The target is an SPW repeat-containing integral membrane domain-containing protein from bacteria, and the sequence shown may be one domain of it. The starting design is a 115-residue nanobody (VHH).

Target: MDQPISRRQHAIPEFTMIPSIAAAPAAFGFTHDKTASTLCYVLSGTALLSALFTRAEWGAVKVIPYKTHLALDAVSGLTALAAPWLFGFAKNTRARNAFLAMGAIASIVTALSRPEEMPKYRTR

Starting design: QVQLQESGGGLVQAGGSLRLSCAVSGITSSIGAEYWYRQAPGKQRELVAIIIPGVYTFYADSAKGRFTISRDNTKNTVYLQMDNLKPEDTAVYYCNAVTIRNDYWGQGTQVTVSS

All structures here are generated by modelling, and all effects on binding are predicted from them, not measured. Residues are numbered sequentially along each chain, not by an antibody scheme.

The nanobody sits across a helical stretch of the target and a nearby loop. From CDR1 and CDR3, Tyr35, Asn96 and Asp103 hold target Arg8, Ala33 meets target Ile12, and residues 98 to 100 engage target Gln9. CDR2 covers target Phe15 and, with framework Leu47, lies against the target loop from Glu57 to Ala60. Each mutant is compared with the parent sequence, the best design up to that point.

## Tyr35→His

All told, the Tyr35→His mutant is predicted to bind the target far more weakly. In CDR1, the tyrosine rests against target Arg8 and hydrogen-bonds to its backbone. With histidine, the nanobody cannot be placed reliably, perhaps because the shorter side chain cannot reach that backbone. Tyr35 stays.

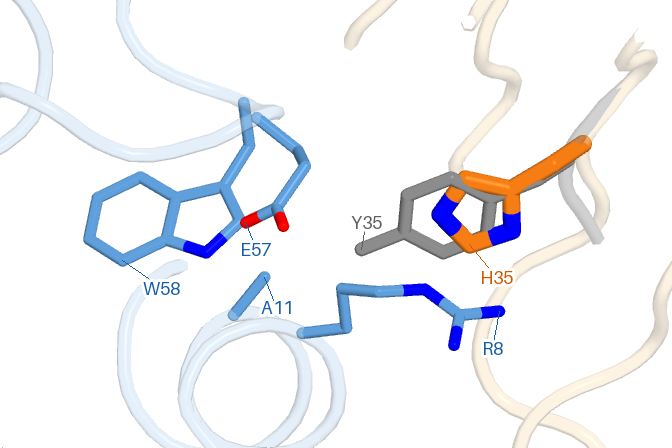
Tyr35→His, with the old side chain in gray, the new one in orange, and target Arg8, Ala11, Glu57 and Trp58 in blue. Each close-up shows one of several predicted models, with close polar atoms joined by dashes; some don't hold up in repeat predictions, and the text doesn't count them.

## Val98→Phe/Asp103→Tyr

Computed against the parent sequence, Val98→Phe/Asp103→Tyr is strongly negative for binding. In CDR3, Val98 lies against target Gln9 and Asp103 forms a salt bridge with target Arg8. The mutant has no dependable binding geometry and is dropped. The rings may crowd the helix, but their effects cannot be separated.

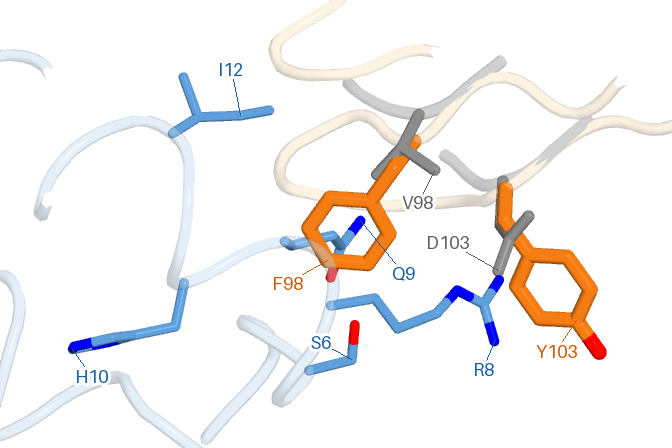
Val98→Phe/Asp103→Tyr overlaid on the parent's pose, near target Arg8, Gln9 and Ile12.

## Ala33→Val/Asn96→Ser

Ala33→Val/Asn96→Ser is predicted to leave complex formation about unchanged. In CDR3, serine preserves the asparagine's hydrogen bond to target Arg8. In CDR1, valine only grazes target Ala11 and Ile12, whereas alanine sits against Ile12. Binder Val98 gains contact with target Arg8, while binder Ile52 loses target Ala11. Neither substitution is kept.

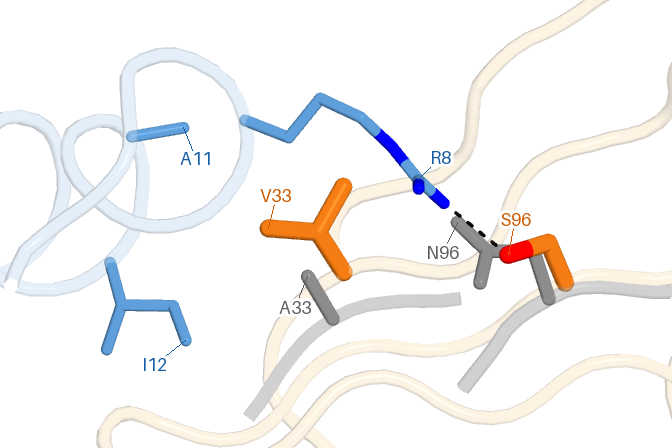
Ala33→Val/Asn96→Ser beside target Arg8, Ala11 and Ile12.

## Pro53→Asn

Overall, the Pro53→Asn mutant is predicted to bind more strongly. The CDR2 proline has no lasting target contact, whereas the asparagine amide hydrogen-bonds to target Thr16. Binder Tyr35 also gains target Glu57, and binder Phe58 gains target Phe15 and Leu52. In exchange, binder Val55 leaves target Phe15, and binder Tyr56 loses target Leu52 and its hydrogen bond to the target Trp58 backbone. The benefit may come from the polar contact, from freeing the loop of proline, or both. This mutant becomes the parent sequence.

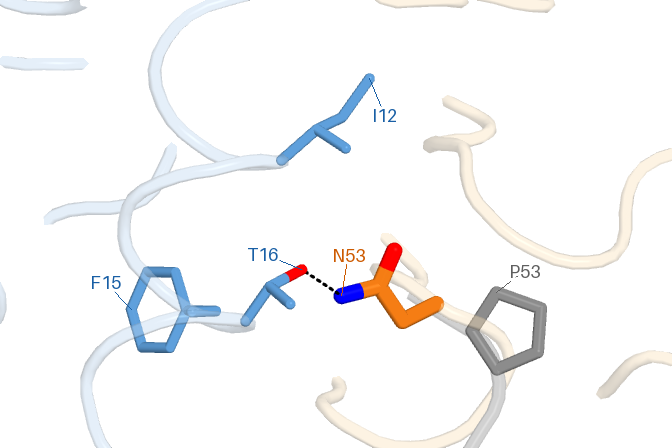
Pro53→Asn beside target Ile12, Phe15 and Thr16.

## Asn53→Arg

Computed against the parent sequence, Asn53→Arg is roughly flat for binding. Arginine gives up the hydrogen bond and only brushes target Ile12 and Thr16, while binder Ala33 loses target Ile12. This suggests that the Thr16 bond alone does not explain asparagine's advantage over proline. Asn53 stays.

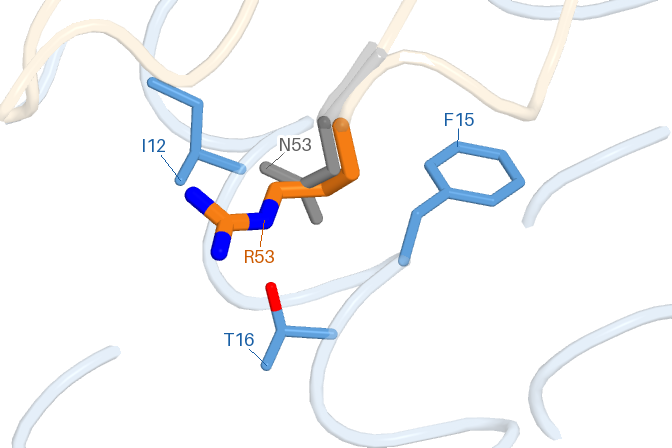
Asn53→Arg near target Ile12, Phe15 and Thr16.

## Val98→Ala

Val98→Ala is expected to strongly disfavor complex formation. Alanine lacks the branched side chain that valine sets against target Gln9, and no trustworthy placement of the nanobody emerges. That nonpolar bulk may help seat CDR3 on the helix. The parent sequence stands.

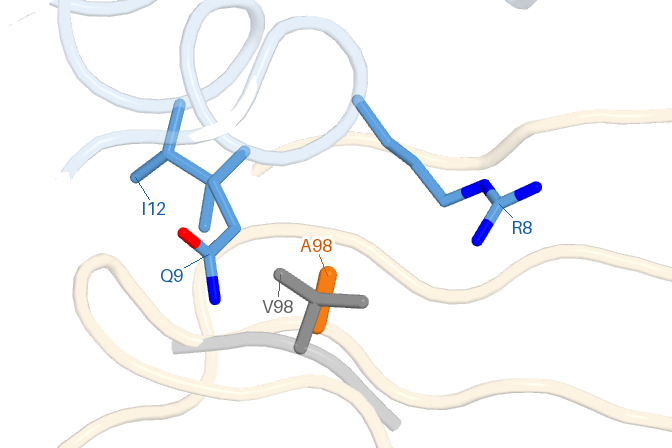
Val98→Ala beside target Arg8, Gln9 and Ile12.

## Val98→Ser/Asn102→Val

On balance, the Val98→Ser/Asn102→Val mutant is predicted to bind more weakly. Ser98 makes only glancing contact with target Gln9 and Ile12. The backbones of binder residues 100 and 102 lose their hydrogen bonds to target Gln9, and binder Tyr35 loses target Glu57. New hydrogen bonds, from binder Tyr37 to target Arg8 and from the binder Arg101 backbone to target Gln9, apparently do not compensate. Either substitution could be responsible, and both are dropped.

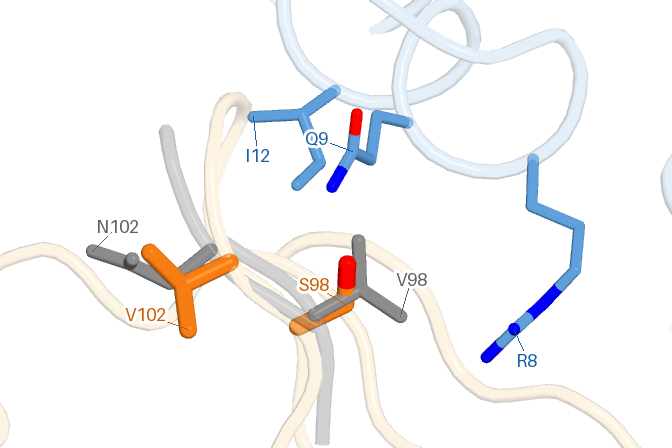
Val98→Ser/Asn102→Val near target Arg8, Gln9 and Ile12.

## Asn53→Gly/Tyr56→Asn

For Asn53→Gly/Tyr56→Asn, the computed outcome is negative for binding. Glycine has no side chain to bond with target Thr16, and Asn56 scarcely reaches target Phe15, which the tyrosine lies against. CDR2 thus loses a polar and an aromatic contact together, and either may matter. The parent sequence is retained.

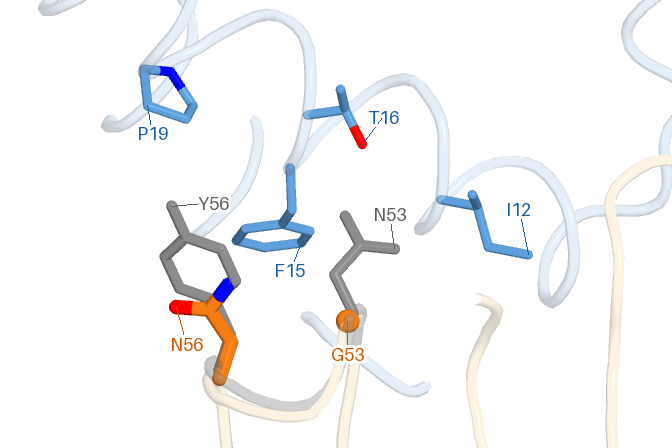
Asn53→Gly/Tyr56→Asn near target Ile12, Phe15, Thr16 and Pro19.

## Asp103→Asn

In the model, Asp103→Asn leaves complex formation essentially unaffected. The neutral amide trades the salt bridge with target Arg8 for a faint contact. The charge seems dispensable, perhaps because binder Tyr35 and Asn96 still hold that arginine. With nothing gained, Asp103 stays.

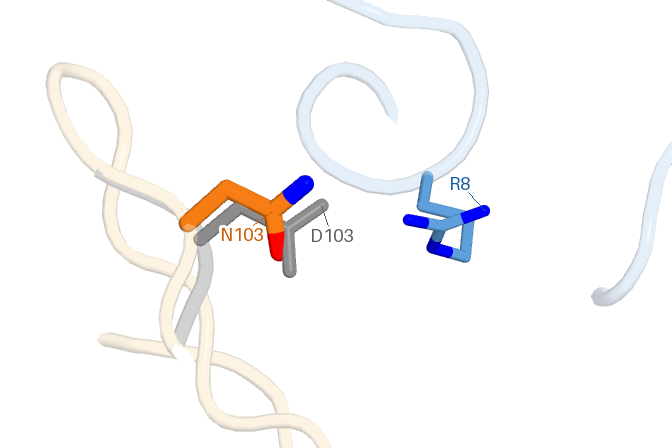
Asp103→Asn beside target Arg8.

## Val98→Ile

All told, the Val98→Ile mutant is predicted to bind about as well as the parent sequence. Isoleucine keeps the contact with target Gln9 and extends to Arg8 and Ile12. The site appears to accept a slightly larger aliphatic group, though the added contacts bring no clear benefit. Valine is retained.

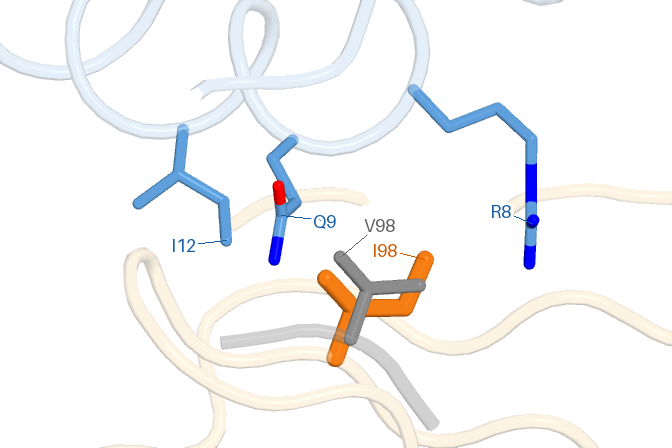
Val98→Ile among target Arg8, Gln9 and Ile12.

## Ile50→Leu

Computed against the parent sequence, Ile50→Leu is positive for binding. Both side chains at this CDR2 position lie against target Glu57 and Trp58, so the contacts do not explain the gain. Leucine branches farther from the backbone and may fit the target loop more comfortably. Leu50 is carried forward with Asn53.

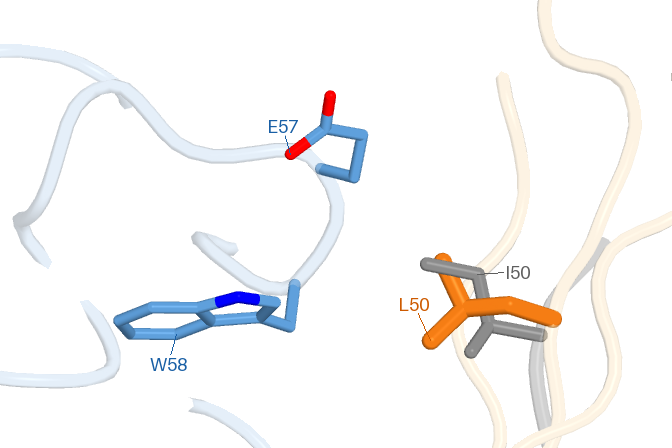
Ile50→Leu beside target Glu57 and Trp58.

## Thr99→Tyr

Thr99→Tyr is predicted to disfavor complex formation. The backbone hydrogen bond from this CDR3 position to target Gln9 survives, but neighboring binder Ile100 loses target Ile5. The large ring may shift the loop enough to break that nonpolar contact. Thr99 stays.

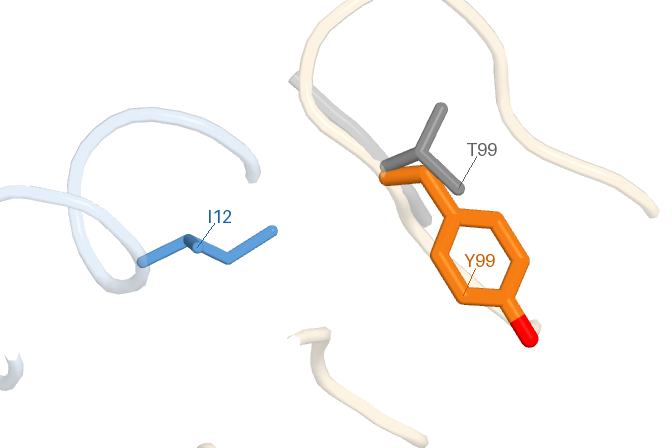
Thr99→Tyr near target Ile12.

## Tyr56→Arg

Overall, the Tyr56→Arg mutant is expected to bind more weakly. Arginine rests on target Phe15 as tyrosine does, so the contacts offer no explanation. A flexible, charged chain may suit this nonpolar surface less well than an aromatic ring. The substitution is dropped.

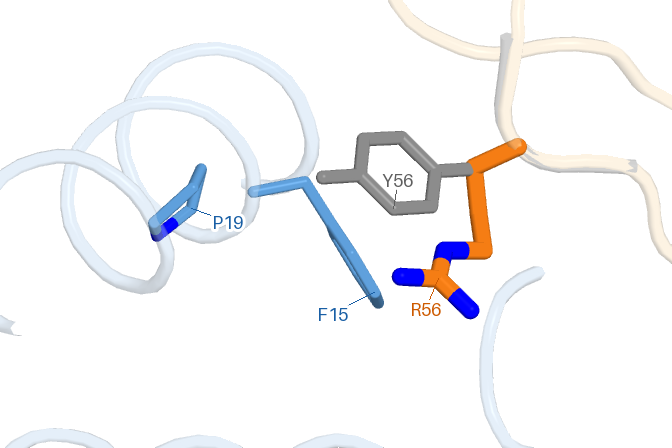
Tyr56→Arg beside target Phe15 and Pro19.

## Phe58→Leu/Val98→Leu

For Phe58→Leu/Val98→Leu, the computed outcome is positive for binding. In CDR2, position 58 keeps target Trp58 but exchanges target Phe15 and Leu52 for Ala60. Binder Tyr56 regains target Leu52 and its hydrogen bond to the target Trp58 backbone, possibly because the smaller leucine leaves it room. In CDR3, Leu98 contacts target Arg8 as well as Gln9. Binder Asn53 also adds a hydrogen bond to the target Ile12 backbone. Neither substitution can be credited alone, and both enter the parent sequence.

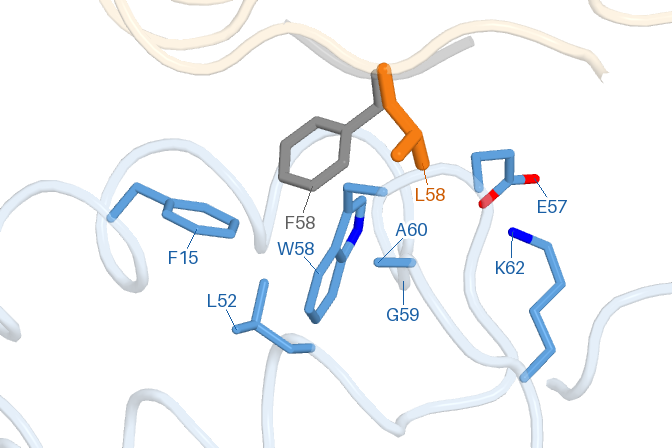
Phe58→Leu near target Phe15, Leu52, Trp58 and Ala60.

## Tyr35→Pro

Tyr35→Pro is expected to disfavor complex formation. Tyrosine spans target Arg8 and Glu57 and hydrogen-bonds to the Arg8 backbone, whereas proline hardly meets Arg8. Binder Asn53 also loses its bond to the target Ile12 backbone. As with histidine, the missing reach and hydroxyl are a plausible cause. Tyr35 stays.

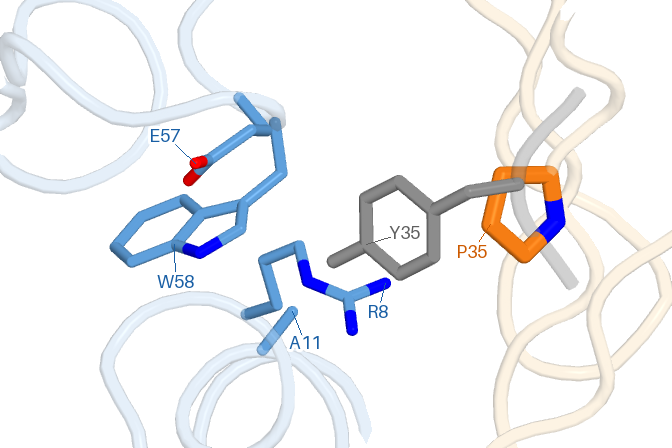
Tyr35→Pro near target Arg8, Ala11, Glu57 and Trp58.

## Asn53→Asp/Leu58→Phe

On balance, the Asn53→Asp/Leu58→Phe mutant is predicted to bind more weakly. Aspartate keeps the hydrogen bond to target Thr16 but loses the one to the target Ile12 backbone, plausibly because a carboxylate cannot donate to a carbonyl. Phe58 returns to target Phe15 and Leu52, while binder Tyr56 loses target Leu52 and Trp58, including the backbone bond. This fits the idea that the two binder rings compete for space, though the cost cannot be assigned to one substitution. Neither is kept.

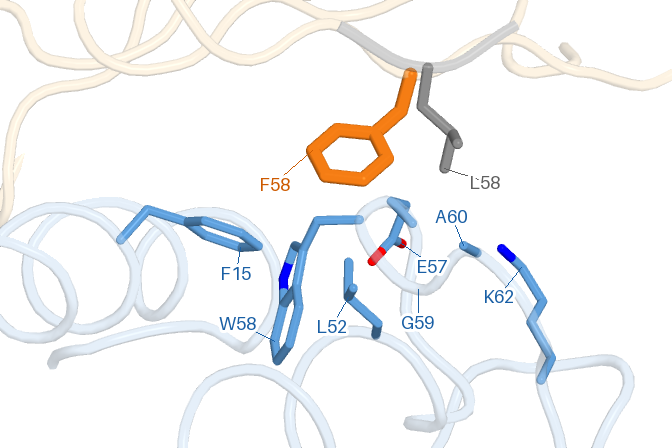
Leu58→Phe near target Phe15, Leu52, Trp58 and Ala60.

## The final design

The best design carries Ile50→Leu/Pro53→Asn/Phe58→Leu/Val98→Leu. It is predicted to bind far better than the starting design, and its interface is modelled with confidence.

Final sequence: QVQLQESGGGLVQAGGSLRLSCAVSGITSSIGAEYWYRQAPGKQRELVALIINGVYTLYADSAKGRFTISRDNTKNTVYLQMDNLKPEDTAVYYCNALTIRNDYWGQGTQVTVSS

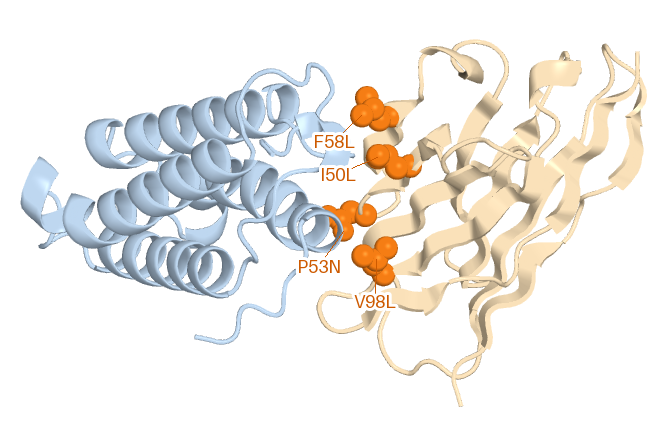
The final complex, with the target in pale blue, the binder in pale orange, and side chains that differ from the start as orange spheres.

## What the predictions favor

Around target Arg8 and Gln9, the predictions favor tyrosine at binder position 35 and a medium-sized aliphatic side chain at 98. Valine and isoleucine perform alike there, and leucine is part of a favorable pair. The CDR3 backbone at 99, 100 and 102 holds target Gln9, while binder Ile100 covers target Ile5 and Pro13. The charge at binder position 103 appears optional, and either asparagine or serine at 96 can bond to target Arg8.

Around target Phe15, Thr16 and Trp58, the predictions favor a CDR2 with leucine at 50, tyrosine at 56, and asparagine over proline at 53, although arginine does about as well as asparagine when tried. Leucine at 58 may leave binder Tyr56 room to reach the target loop.

The substitutions to avoid on these predictions are histidine or proline at binder position 35, arginine at 56, alanine at 98 and tyrosine at 99. Glycine or aspartate at 53, asparagine at 56, and serine or phenylalanine at 98 are also suspect, but each appears only alongside a second substitution.